Q: How does a small helical binder grip a surface where nonpolar side chains lie among charges of both signs and exposed backbone? The target is a Trichoderma carbonic anhydrase: MAPPTWTELLEGNRVYAETQHKPAALIGQPGFEIPSVMIFTCIDFRASAEALLGMKGDEAFVVRNPGGRITTGIQSLLFVDTLTGGQALKDIVIIHHFDCGCTHITDDVIKDALKAKSPELGAEIDKMAFGTYSAKNMQQHINNIETDIKFLKDSPLVREELKERVHAYIFDLQSGKLVAVPINN

The starting binder, 89 residues long, is: SEEELQDKALDILAELFESAEDGDPEKFREYMKKFMELMEELKEIGNDELYDFMFEYMKKFVKYDGLAEKFKEIIKEFSDEYGVDFSSN

Folding the sequences together gives this model.
């Protein structure tokens, strides 16, 4: 079965609005509840946090980027923690996965392709980070998520209470299981 | 198959972590035995990648501060029985 087109996905909104949607509480209104968990996971369509945790979309903050990297996604954490006055977030979860697209290409390859299209933007392109990393074996995925954990814990911008409740996993696309990465808090 | 062995290894690691978190030493012992038996199988068939992954994971797990002493003692018991040292770097 071919993936749906945008037109087909948009038709899903008409059905959703007519049959499933319940009005959400507006910010500052009774019933507005802010999740306490923020999850970083890959943009890989096989690694949806909602699917792999069996959760509804309003039960956690989900940040998706190439590789599920906190290094390239830290601003989402800082934005939410600041917006909520440090009163909502309690747990930070980092989920990487085996066979991640970020291990099949390098930042240099991406930057070279972009510079070939727009050579005048070389300096701007050089500042970009795409989150790629080498993982030729299963252990290197754990090593990489440990660098993300260290980045989070070393940041003076991250509230200390959050550093005590960091959780890390590698998701296995074949079995659907999460492999916990032990973290010394 | 190699895929089946990988699935089995990841299940064993998940159950070890979960049983330690739940404070269930009987289940932990059960899965430590499965862990060591799979390590022997992987060594015999020459699946070095999966063997090394499980070995390095257990080395990190033994040093995990959240692992209660009774579970570290269980790991040492199996380590001594099978002649595999998880405490070195």
């Amino acid at each position: 079965m071919a993936p749906p087109t945008w037109t087909e996905l948009l038709e899903g909104n008409r059905v959703y609005a007519e049959t499933q949607h319940k009005p959400a509480a507006l910010i500052g209104q009774p019933g507005f509840e802010i999740p306490s968990v923020m999850i970083f996971t890959c943009i890989d369509f096989r690694a949806s946090a909602e699917a792999l945790l069996g959760m509804k979309g309003d039960e956690a903050f989900v940040v998706r980027n190439p590789g599920g990297r906190i290094t390239t996604g830290i601003q989402s954490l800082l934005f939410v923690d600041t917006l909520t006055g440090g009163q909502a977030l309690k747990d930070i979860v980092i989920i990487h996965h085996f066979d991640c697209g970020c291990t099949h290409i390098t930042d240099d390859v991406i930057k070279d392709a972009l510079k070939a299209k727009s050579p005048e933007l070389g300096a701007e392109i050089d500042k970009m980070a795409f989150g790629t990393y080498s993982a030729k074996n299963m252990q290197q995925h754990i090593n990489n998520i440990e660098t993300d954990i260290k980045f989070l814990k070393d940041s003076p911008l991250v509230r200390e209470e959050l550093k005590e409740r960091v959780h890390a996993y590698i998701f296995d696309l074949q079995s659907g299981k999460l492999v916990a990465v032990p973290i010394n808090n | 198959s190699e895929e089946e062995l990988q699935d089995k290894a990841l299940d064993i690691l998940a159950e070890l972590f979960e049983s330690a978190e739940d404070g269930d030493p009987e289940k932990f012992r059960e899965y430590m035995k499965k862990f060591m038996e799979l390590m022997e199988e992987l060594k015999e068939i020459g699946n070095d990648e999966l063997y090394d992954f499980m070995f390095e994971y257990m080395k990190k797990f033994v040093k995990y501060d959240g692992l209660a002493e009774k579970f570290k003692e269980i790991i040492k018991e199996f380590s001594d029985e099978y002649g595999v040292d998880f405490s070195s770097n």

A: It has to cover the nonpolar parts while giving polar groups suitable partners. Every structure and binding verdict here is predicted from a modelled interface, not measured. Each mutant is built on and compared with the best design so far, the template.

Q: Binder Asp7 in helix 1 sits near the target's like-charged Asp172. Does D7N improve binding?

A: No, predicted binding is about the same. Asn7 grazes target Asp172, Gln174 and Ser175. Removing the charge alone seems insufficient, and the template stays.

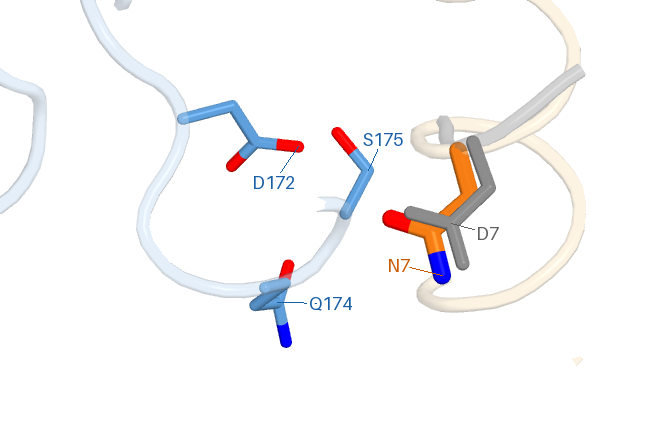
D7N, old side chain gray and new orange, with target Asp172, Gln174 and Ser175 in blue. Here and below, any dashes link polar atoms that lie close in one sampled model; only those that persist from model to model count as bonds in the text.

Q: Binder Asp65, in a loop, rests against target Asn184 and hydrogen-bonds to it through backbone. Would D65L make a poorer binder?

A: Yes, a poorer one is predicted. No reliable pose emerges, though leucine may suit this polar neighbour badly.

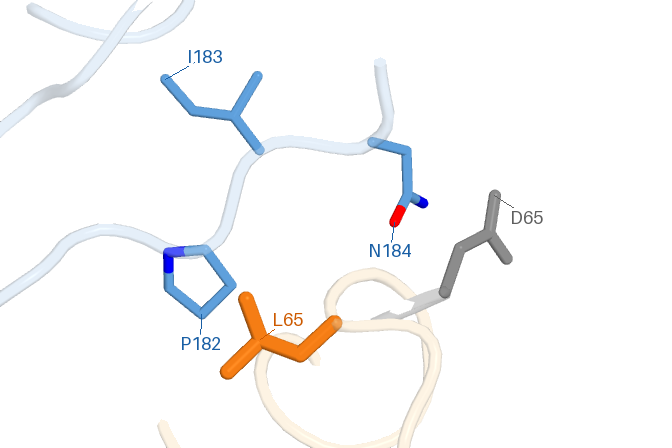
D65L laid onto the template's pose, near target Pro182, Ile183 and Asn184.

Q: In binder helix 3, Leu50 touches target Met138, while Phe53 touches Met138, Gln139 and Ile142. Does L50F with F53M enhance binding?

A: No, it reduces predicted binding and leaves the pose uncertain. Both replacements are nonpolar, so shape probably matters too.

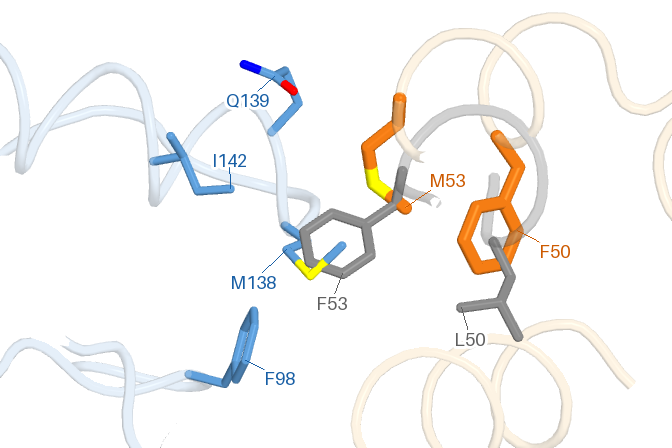
L50F and F53M with target Phe98, Met138, Gln139 and Ile142.

Q: Binder Phe17 covers target Ala180 and Pro182, and binder Glu49 meets Asn137. True or false: F17I with E49K would outperform the template.

A: False, it is expected to fall far short. With no dependable pose, lost ring contact and reversed charge both remain possible causes.

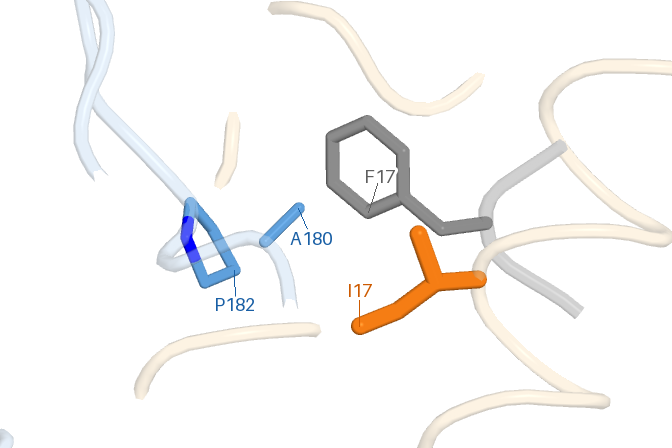
F17I with target Ala180 and Pro182.

Q: Binder Glu56 touches target Gln139, and binder Tyr64 lies against Pro182 and Ile183. How would E56Q with Y64H fare?

A: Worse than the template, by prediction. The pose is unresolved. Histidine may cover that nonpolar pair less well, but neither replacement is isolated.

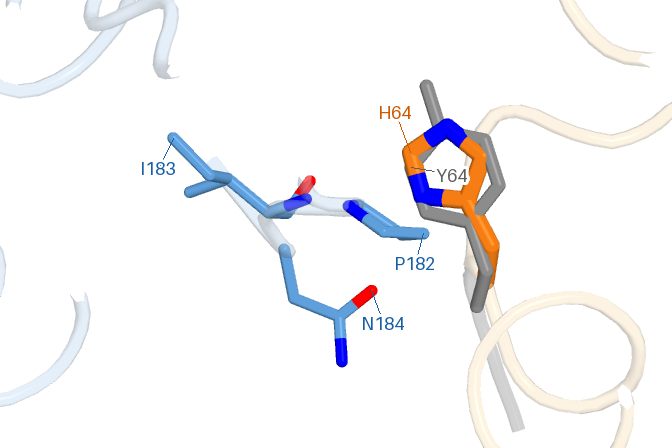
Y64H with target Pro182, Ile183 and Asn184.

Q: Binder Asp7 still faces target Asp172, and Glu56 still meets the target's Gln139. Does D7T with E56N bind better?

A: Yes, better in the model, and it becomes the template. Thr7 brushes target Asp172, Gln174 and Ser175, and Asn56 brushes Gln139. Binder Glu15 gains a salt bridge to target Lys177, and binder Glu49 a hydrogen bond to Asn137. Less repulsion may help, but D7N only tied, so threonine itself or Asn56 probably contributes.

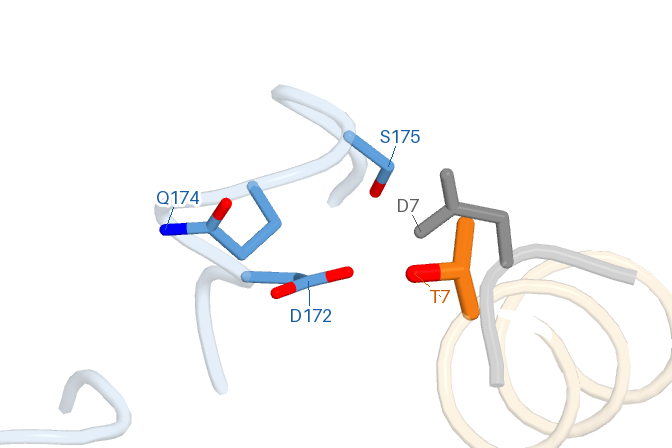
D7T with target Asp172, Gln174 and Ser175.

Q: Binder Lys60 forms a salt bridge with target Glu146, and binder Asp65 holds Asn184. Suppose K60N and D65Q were present. Would binding suffer?

A: Yes, it is predicted to. Gln65 keeps the Asn184 contacts while Asn60 has no steady partner, which points to the lost bridge.

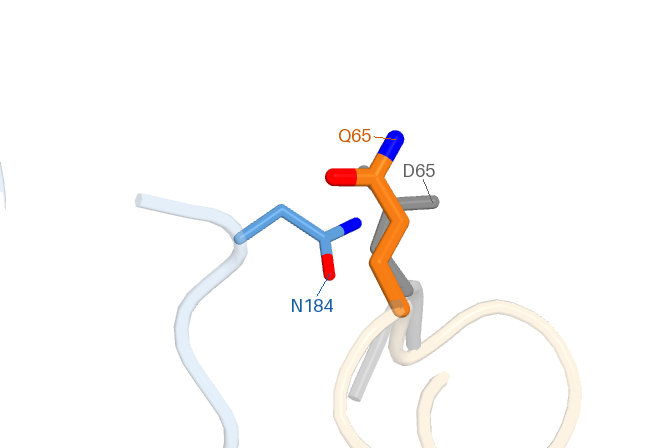
D65Q with target Asn184.

Q: Binder Glu15 pairs with target Lys177, and binder Phe17 covers Ala180 and Pro182. Does E15W with F17M enhance binding?

A: No, modelled binding drops. Trp15 leans on Lys177 without pairing charges, and Met17 keeps only Ala180. Either loss could be responsible.

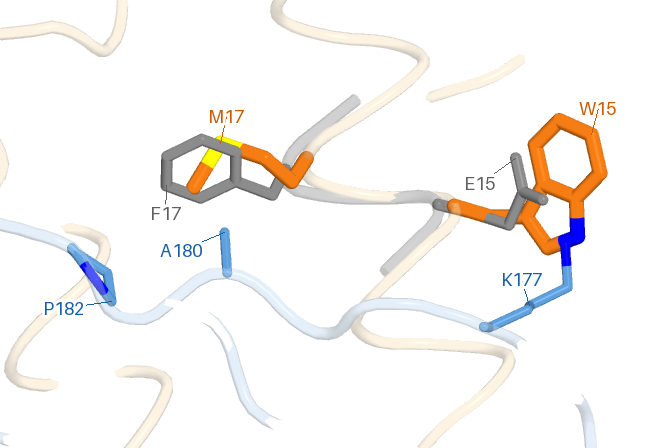
E15W and F17M with target Lys177, Ala180 and Pro182.

Q: Binder Leu10 nestles among target Phe98, Met138, Asp172 and Val179, and binder Tyr64 against Pro182 and Ile183. True or false: L10H with Y64Q would beat the template.

A: False, it is predicted to do far worse. His10 hydrogen-bonds to Asp172 but loses Phe98, and Gln64 only skims the target. The new bond apparently cannot repay the lost nonpolar contact.

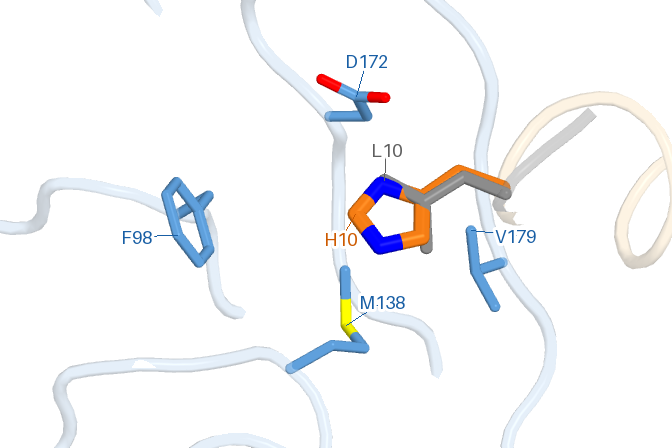
L10H with target Phe98, Met138, Asp172 and Val179.

Q: Were the binder to carry D65G, removing the side chain that rests on target Asn184, how would it fare?

A: The prediction is worse. Gly65 makes no lasting contact, and binder Lys63 also loses its backbone hydrogen bond to Asn184. Glycine may loosen the loop.

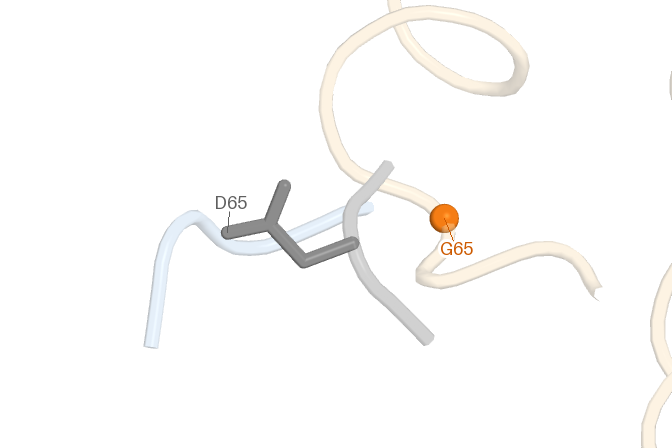
D65G, with the template laid onto the mutant's pose.

Q: Does the binder do better with F17D, replacing the ring over target Ala180 and Pro182?

A: No, predicted binding is far worse, with no trustworthy pose. A charge is probably costly against this nonpolar patch.

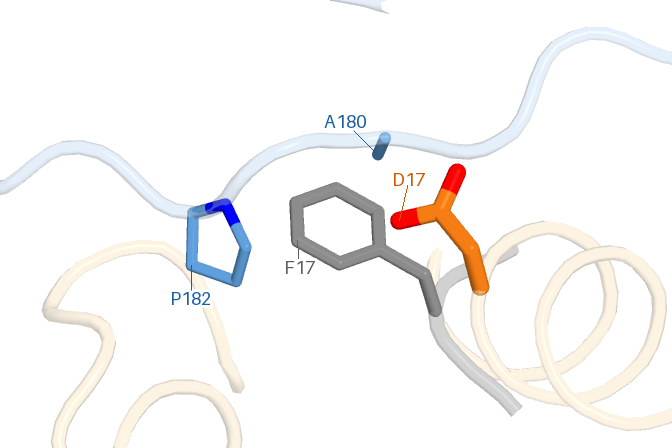
F17D with target Ala180 and Pro182.

Q: Binder Asp11 bridges to target Lys177, and binder Asp65 holds Asn184. Would D11S with D65F make a poorer binder?

A: Yes, a far poorer one in the model. Ser11 hardly reaches Lys177, Phe65 has no steady contact, and binder Lys63 loses its bond to Asn184. Two polar anchors seem to fail together.

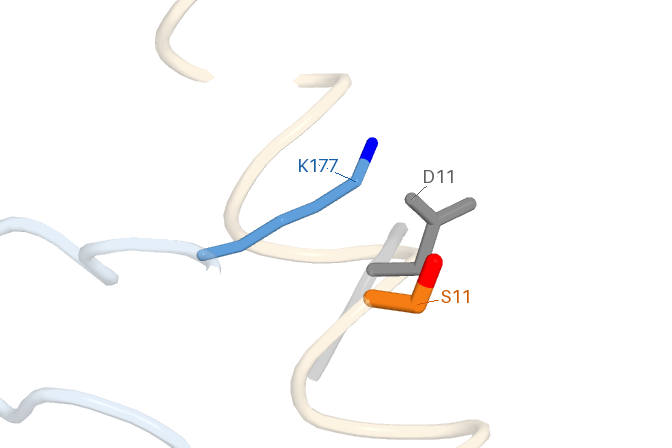
D11S with target Lys177.

Q: Binder Lys43 in helix 2 and Phe55 in helix 3 have no steady target contact. Does K43E with F55Y enhance binding?

A: No, predicted binding is essentially unaltered. Neither new residue engages the target, which probably explains the tie.

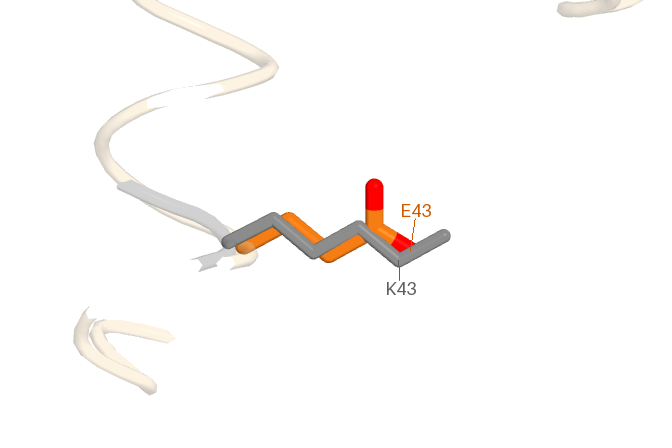
K43E, with no target residue nearby.

Q: Binder Gln6 in helix 1 touches target Met138. True or false: Q6L would outperform the template.

A: True, it is predicted to, and it becomes the template. Leu6 keeps that contact, while binder Ala14 and Phe61 gain target Val179 and Pro182 respectively. Binder Leu10 and Leu50 lose Met138. Leucine likely suits the greasy methionine better than an amide does.

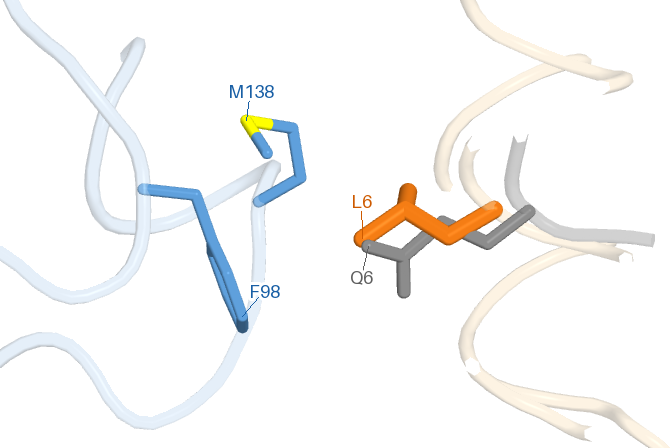
Q6L with target Phe98 and Met138.

Q: Binder Glu49 touches target Asn137, and binder Lys60 pairs with Glu146. How would E49D with K60R fare?

A: Better, by prediction, so this is the new template. Asp49 keeps Asn137 and hydrogen-bonds to the backbone of target Met138. Arg60 keeps the bridge, touches target Val181 and Pro182, and hydrogen-bonds to Pro182's backbone. Aspartate's shorter reach and arginine's extra hydrogen-bond donors may each help, but the credit cannot be divided.

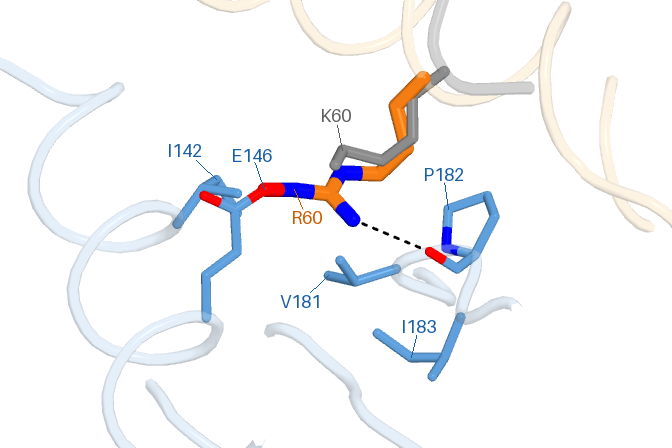
K60R with target Ile142, Glu146, Val181, Pro182 and Ile183.

Q: Binder Lys8 and Ser87 lack steady target contacts. Does K8E with S87T bind better?

A: No, about the same in the model. Both positions stay disengaged, and the template stands.

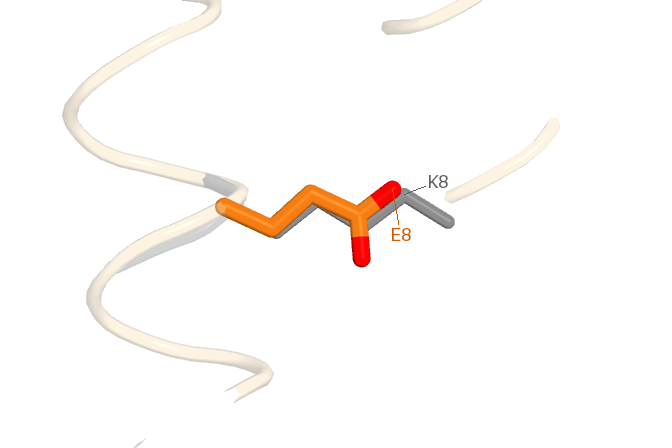
K8E, with no target residue nearby.

Q: Binder Glu18 in helix 1 also lacks a steady partner. Suppose E18P were present. Would binding be poorer?

A: Yes, far poorer is the prediction. Pro18 has no partner either, but binder Asp49 and Leu50 lose target Met138, and binder Asp11 nears the like-charged Asp172. Proline probably distorts the helix and shifts the interface.

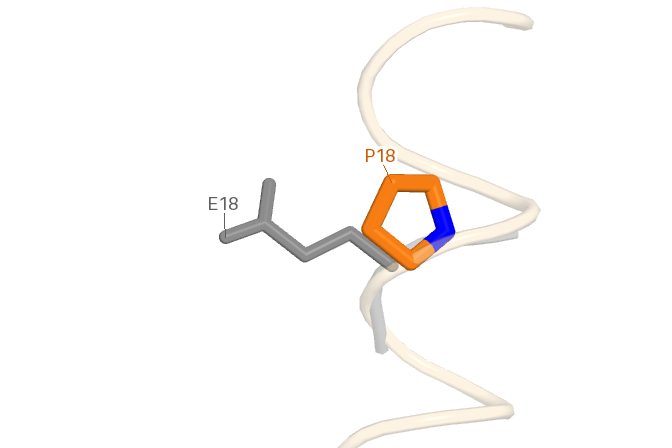
E18P, with no target residue nearby.

Q: Which design is best overall?

A: The one carrying Q6L, D7T, E49D, E56N and K60R. Its interface is confidently modelled, and it is predicted to bind far better than the start: SEEELLTKALDILAELFESAEDGDPEKFREYMKKFMELMEELKEIGNDDLYDFMFNYMKRFVKYDGLAEKFKEIIKEFSDEYGVDFSSN

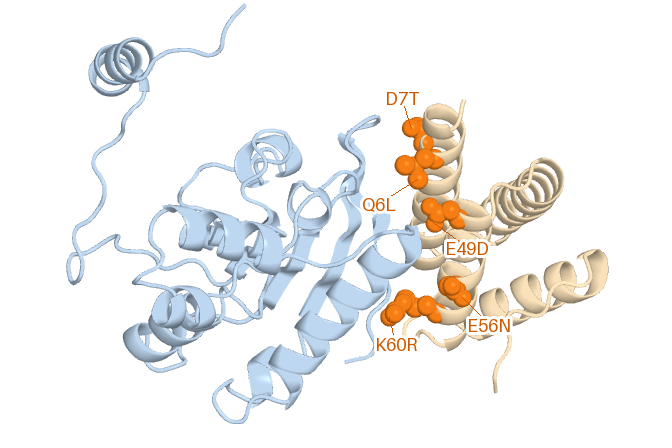
The final complex, target pale blue and binder pale orange, with side chains changed from the start as orange spheres.

Q: What does this target want from a binder?

A: The predictions favor a nonpolar core. Binder Leu6, Leu10, Leu50 and Phe53 cover the target's patch of Phe98, Met138, Ile142 and Val179, while the binder's aromatic Phe17, Tyr57 and Tyr64 line the stretch from Ala180 to Ile183.

Around that core they favor polar anchors: binder acids at 11 and 15 for target Lys177, Arg60 for target Glu146 and nearby backbone, Asp49 for the backbone of target Met138, and Asp65 for target Asn184. Small neutral polar residues suit binder positions 7 and 56. Several of these preferences rest on paired replacements, and Tyr57's on contacts alone.

The predictions argue against putting charged or polar side chains at those nonpolar positions, breaking the salt bridges, placing leucine or glycine at binder position 65, and putting proline in helix 1, even where it does not touch the target.